Client: A lone cysteine sits in a helix of my target, a DUF6894 domain-containing protein from Rhizobium radiobacter.

Its sequence: MPRYFFHVRDAEGLSVDTEGAMLSDDERACIEAVQAAREMLAEKILKNEVVDGAEFEVVRGDGVLVAKIPLKSVVRFE

My starting nanobody: QVQLVESGGGLVQPGRSLRLSCAASGYKLSDFYNAWYRQAPGKQRELVASISSDGRTDYADSVKGRFTISRDNGKNTVYLQMNSLKPEDTAVYYCNVLPDIYWGQGTQVTVSS

Predicted starting complex, target first:
Amino acid sequence: MPRYFFHVRDAEGLSVDTEGAMLSDDERACIEAVQAAREMLAEKILKNEVVDGAEFEVVRGDGVLVAKIPLKSVVRFE
Amino acid sequence: QVQLVESGGGLVQPGRSLRLSCAASGYKLSDFYNAWYRQAPGKQRELVASISSDGRTDYADSVKGRFTISRDNGKNTVYLQMNSLKPEDTAVYYCNVLPDIYWGQGTQVTVSS
């Protein structure tokens, strides 16, 4: 199973995921990243924090950039 | 808000080709994992082809060599070129960004003589 890294980029820079997770494929990695983004966004909302354009960067262990997932993109508005 | 609109489906004879399009609004496609899925009647939806943010592609074994996924960032559109179509390719084809969240309405592809 490939290893995937879920880095977080915001206005202050990149928070690097050094551990990563073993996942079956790119699709699963994106599903996990969406869930993580929803959790992080919910926490920011509860704390009345600015989202400030934060996003996950999903990188496979071979260096492939699979996706960028802005926290705002994982919630539906009207 | 993300919206996806598929087009290009139709009824074709075996051995012919079709090109499906998925036009997106509300986001920049090149930032995301983009995929085509299909669902035949009575079957589960299956992944057909995917393209990563940096352009790496992957395909289901059943379509390798016949289908090609591509992306035009200037038009914010993902394509599925389907060559050498077979009756077993008959299905509704969906484009997807962010699994579990953004799906198009689907476009019907029917391969029959």

Consultant: Every structure and every shift in binding here comes from prediction, with nothing measured. Numbering runs sequentially along each chain, without an antibody scheme.

Client: The first step pairs S52T in CDR2 with D100G in CDR3. What happens?

Consultant: It outperforms the start in silico and becomes the current lead. The start has no reliable pose, whereas T52 now rests against target V64 and V66, and G100 makes no lasting contact. Threonine's extra methyl plausibly suits those valines, but either substitution could be responsible.

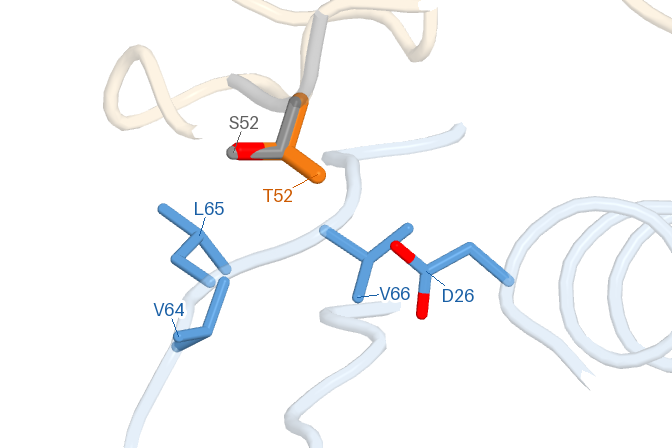
S52T near target V64 and V66, with the old side chain gray, the new one orange and target residues blue. In every panel, a dashed line is a polar contact in that particular model; the description keeps to bonds found in a majority of the models.

Client: What about Y33F in CDR1 with S53A in CDR2?

Consultant: The modelled interface improves, so both stay. F33 keeps tyrosine's contacts with target D26, E27, C30 and V66. A53 loses contact with target A67 but retains the backbone hydrogen bonds to L65 and V66. Both hydroxyls appear dispensable.

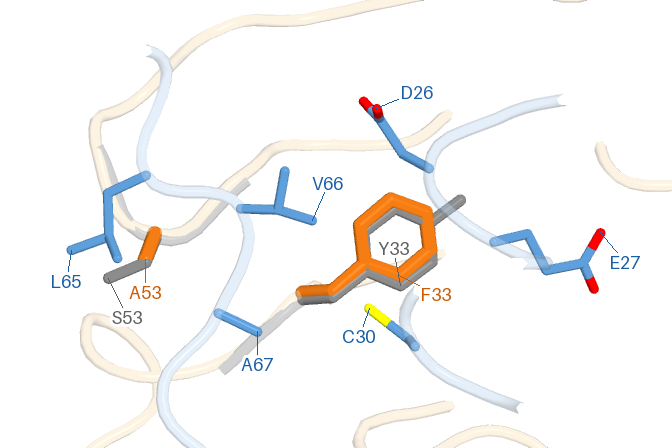
Y33F and S53A with target D26, E27, C30, L65 and V66.

Client: And F33E with L98A in CDR3?

Consultant: That scores far below the current lead, with no dependable pose. F33 covered the patch around target C30, and L98 met target V34, I69 and S73. Removing hydrophobic bulk while putting an acid beside target D26 and E27 is probably costly.

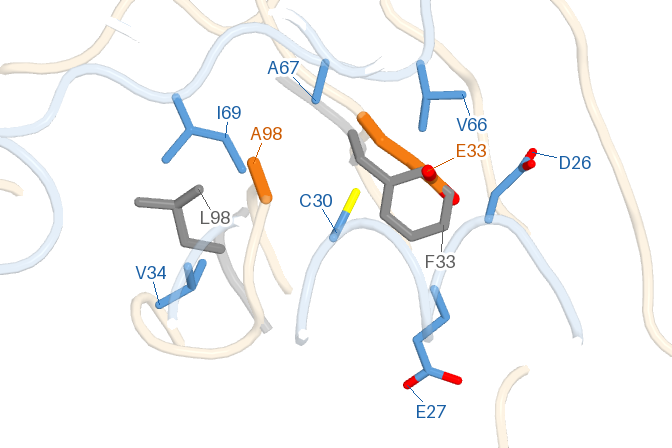
F33E and L98A, laid onto the earlier pose, near target D26, E27, V34 and I69.

Client: How do I101E and Y102D, both in CDR3, fare?

Consultant: They are superior by the score and carry forward. I101 lay against target V34, R38, V74 and R76, and Y102 hydrogen-bonded to the target's S73 backbone. E101 has no stable contact, and D102 only grazes target R76. Binder Q1 gains a hydrogen bond to the target's F77 backbone and Y27 reaches target P70, while L98 loses target I69. The acids may complement target R38 and R76, but direct contacts do not clearly explain the gain.

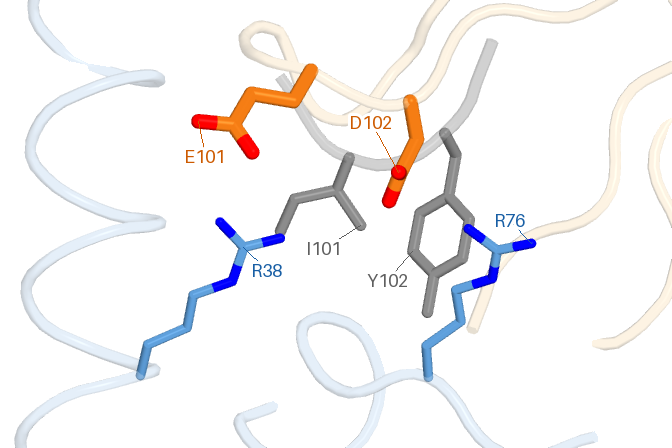
I101E and Y102D near target R38 and R76, with the old binder laid onto the new pose.

Client: What of D31I and F33V in CDR1?

Consultant: They underperform badly in silico, leaving no trustworthy pose. D31 shared a backbone hydrogen bond with target K68, whose charge may also suit aspartate. Valine is probably too short to replace the F33 ring.

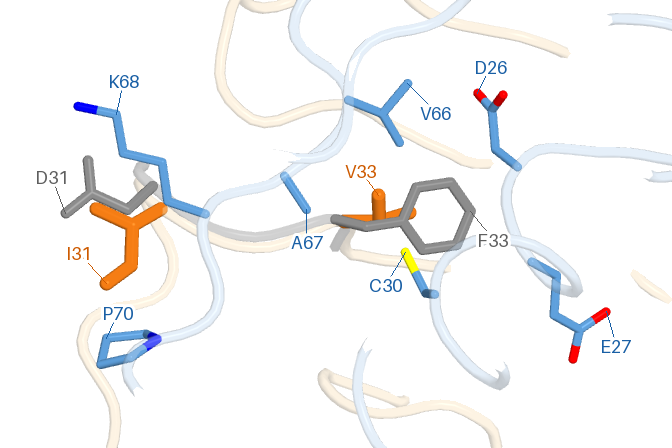
D31I and F33V with target C30, V66 and K68.

Client: Suppose F32V in CDR1 accompanies L98F?

Consultant: The modelled interface deteriorates. F32 leaned on target P70 and S73, while valine merely brushes V66 through K68. Binder F98 trades leucine's contact with target V34 for E27, C30 and I31, and binder P99 loses C30, suggesting the ring crowds its neighbor.

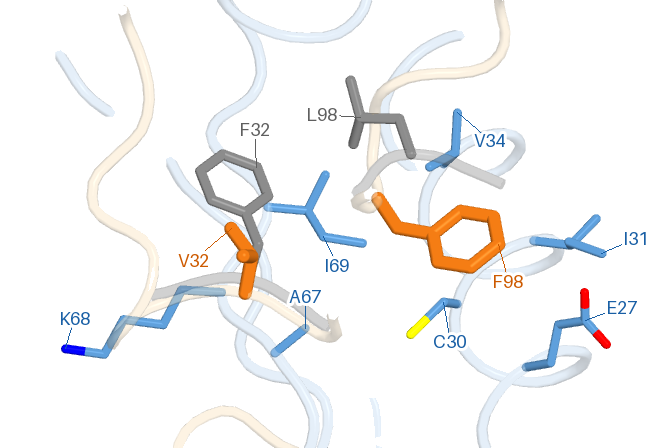
F32V and L98F with target C30, I31, V34 and K68.

Client: And the step with F33L and T52S?

Consultant: It is expected to reduce affinity sharply. L33 keeps target D26, C30 and V66 but misses E27, which binder Y37 also loses. S52 gains a hydrogen bond to the target's L65 backbone but gives up V64. That bond apparently cannot offset the lost packing.

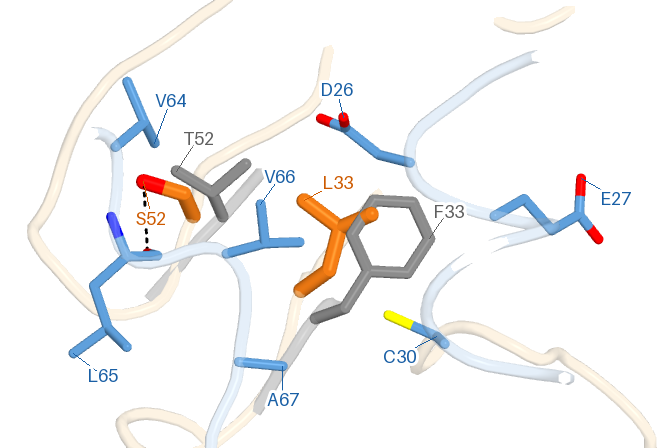
F33L and T52S with target E27, C30, V64, L65 and V66.

Client: What do Y27M in CDR1 and T52M do?

Consultant: They score far below the current lead. Y27 lay against target P70 and S73, and methionine holds neither. M52 keeps both target valines and adds D26, but binder L98 loses target V34. Aromatic rings pack well on proline, so losing Y27 may matter.

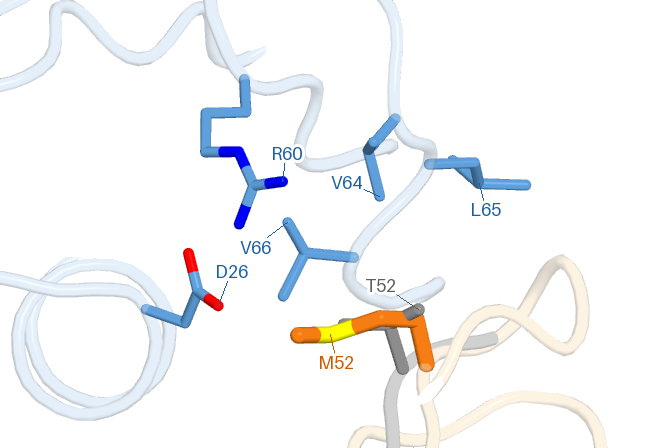
T52M with target D26, V64 and V66.

Client: How about A53V with L98Y?

Consultant: That pair is greatly inferior by the score. V53 keeps its backbone bonds and adds packing on target V66 and A67. Y98 hydrogen-bonds to target E27 but leaves V34, while binder Y27 loses target P70 and S73. The added bulk may shift the binder off existing contacts.

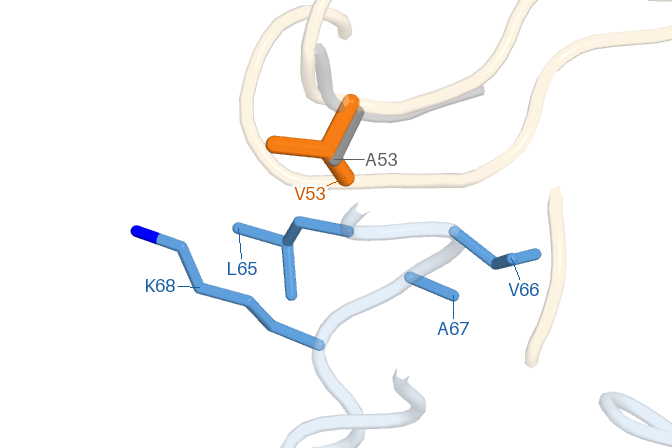
A53V beside target L65, V66, A67 and K68.

Client: And D54F in CDR2 with L98A?

Consultant: It underperforms severely in silico, and the pose becomes uncertain. D54 touched target V64 and hydrogen-bonded to the L65 backbone, which a phenylalanine side chain cannot do. Alanine probably falls short of target V34.

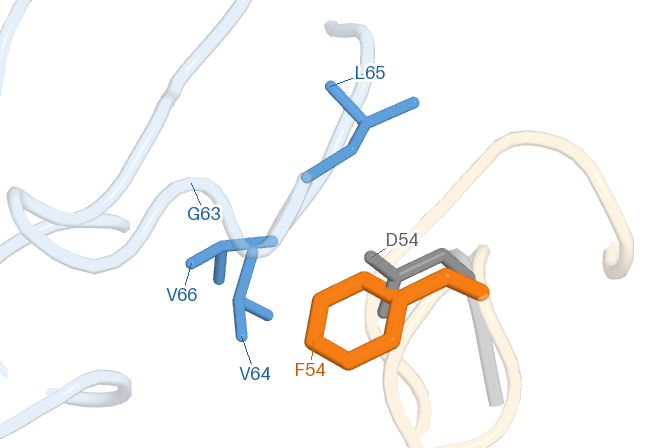
D54F, laid onto the earlier pose, near target G63, V64 and L65.

Client: What comes of N34T in CDR1 and P99G in CDR3?

Consultant: They score above the current lead and are kept. Binder position 34 has no persistent target contact either way. P99 pressed on target E27, C30 and I31, whereas glycine only skims E27 and I31. Binder L98 now adds target C30 and I69, perhaps because a more flexible loop lets it settle.

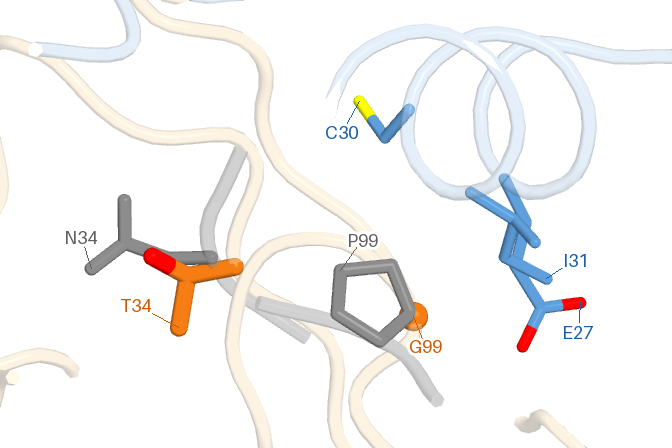
N34T and P99G with target E27, C30 and I31.

Client: Then A53G with L98D?

Consultant: Predicted affinity falls steeply, and no convincing pose emerges. Aspartate would bring charge to target C30, V34 and I69, the nonpolar patch leucine occupied. Glycine may loosen the backbone that paired with target L65 and V66.

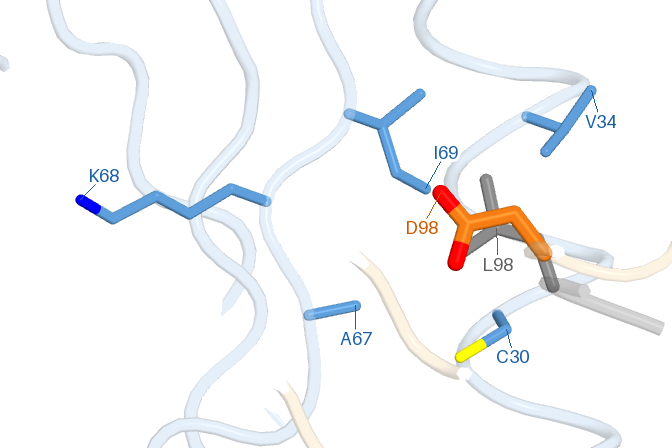
L98D with target C30, V34 and I69.

Client: How do D54N and L98I compare?

Consultant: They are far inferior by the score. N54 loses target V64 and a hydrogen bond to L65, and binder A53 loses its L65 backbone bond. I98 retains only target C30, suggesting that leucine's shape matters as well as its hydrophobicity.

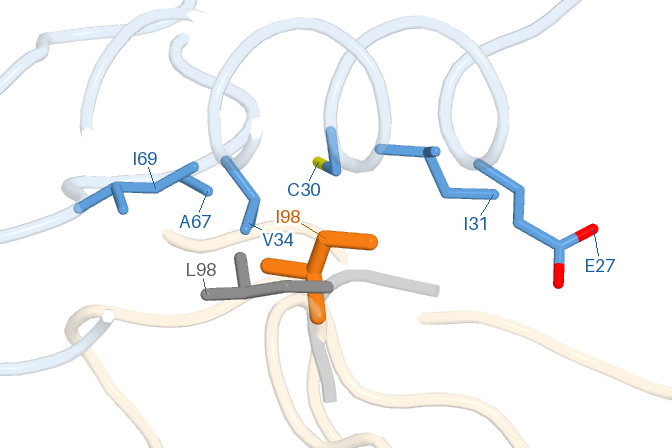
L98I with target C30, V34 and I69.

Client: What about F33S with T52S?

Consultant: The modelled interface deteriorates greatly. S33 hydrogen-bonds to target V66 but abandons D26, E27 and C30, and S52 scarcely reaches the valines threonine covered. Binder L98 slides from target V34 and I69 toward D26 and E27. A new salt bridge from binder E101 to target R38 does not compensate.

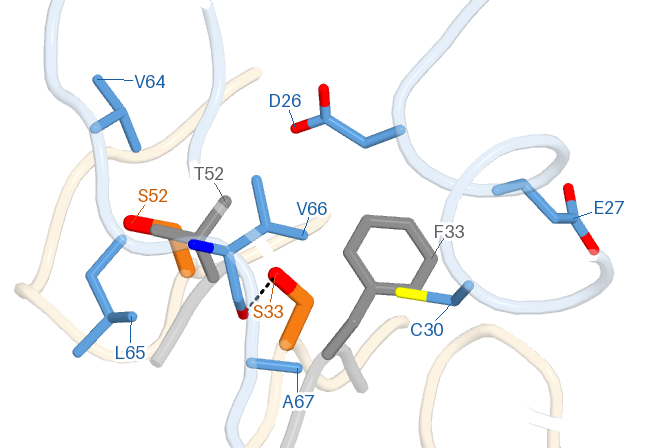
F33S and T52S with target D26, E27, C30, V64 and V66.

Client: And D54S with D102Y?

Consultant: That step scores below the current lead. S54 preserves the hydrogen bonds to target L65 but loses V64. Y102 meets target R76, where aspartate had no steady partner. The lost packing or the removal of two negative charges could be the cause.

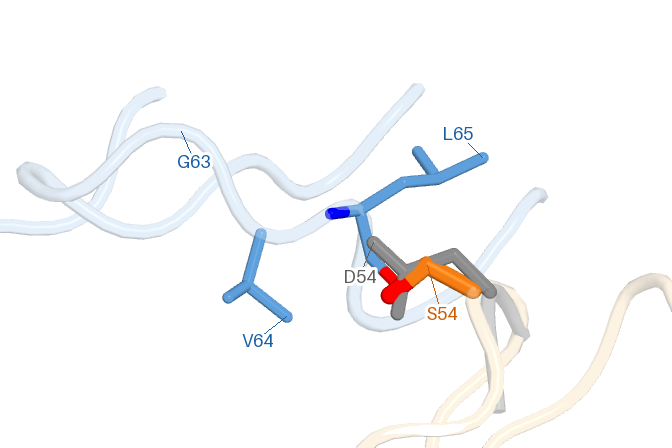
D54S beside target G63, V64 and L65.

Client: What happens with D31R and A53I?

Consultant: They are expected to reduce affinity greatly, and no reliable pose remains. Arginine may repel target K68, which D31 contacted, and isoleucine may crowd the backbone pairing with target L65 and V66.

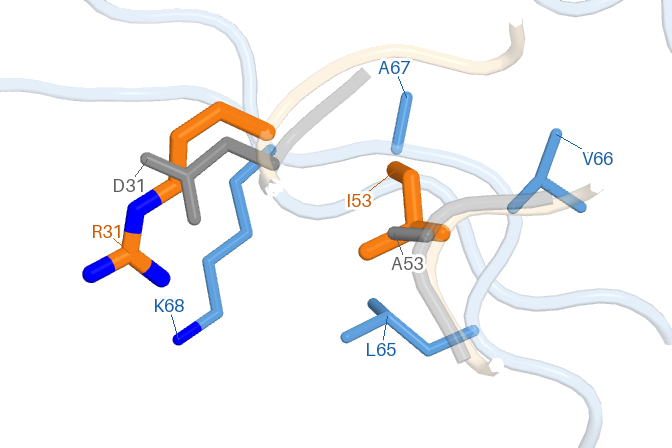
D31R and A53I, laid onto the earlier pose, near target L65, V66 and K68.

Client: Which design is best overall?

Consultant: The one carrying Y33F, N34T, S52T, S53A, P99G, D100G, I101E and Y102D. It scores far above the start, and its interface is predicted with confidence.

Its sequence: QVQLVESGGGLVQPGRSLRLSCAASGYKLSDFFTAWYRQAPGKQRELVASITADGRTDYADSVKGRFTISRDNGKNTVYLQMNSLKPEDTAVYYCNVLGGEDWGQGTQVTVSS

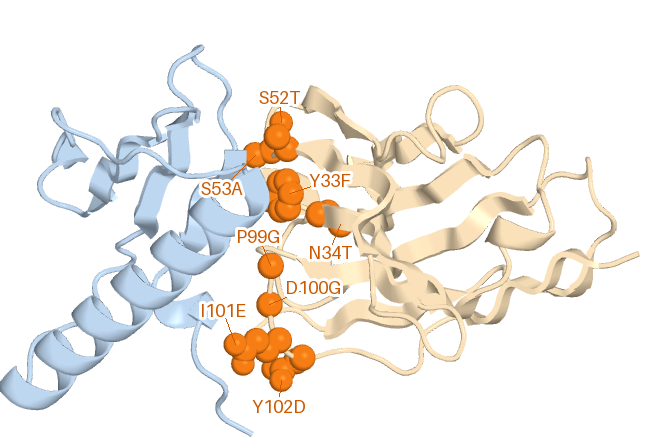
The final complex, with the target pale blue, the binder pale orange and side chains that differ from the start as orange spheres.

Client: So what does this target want?

Consultant: The predictions favor backbone pairing along the target's L65 to K68 stretch, through binder D31, A53 and D54, with T52 against target V64 and V66. They also favor phenylalanine at binder 33 beside target C30, leucine at 98 on target C30, V34 and I69, and tyrosine at 27 on target P70 and S73. Framework Y37 adds a hydrogen bond to target E27, and CDR3 accommodates glycines and acids after L98.

Substitutions come in pairs here, so individual preferences are inferences. With that caution, the predictions argue against shrinking binder F33, reshaping or charging L98, enlarging A53, or replacing Y27, D31, T52 or D54, even when doing so adds a hydrogen bond.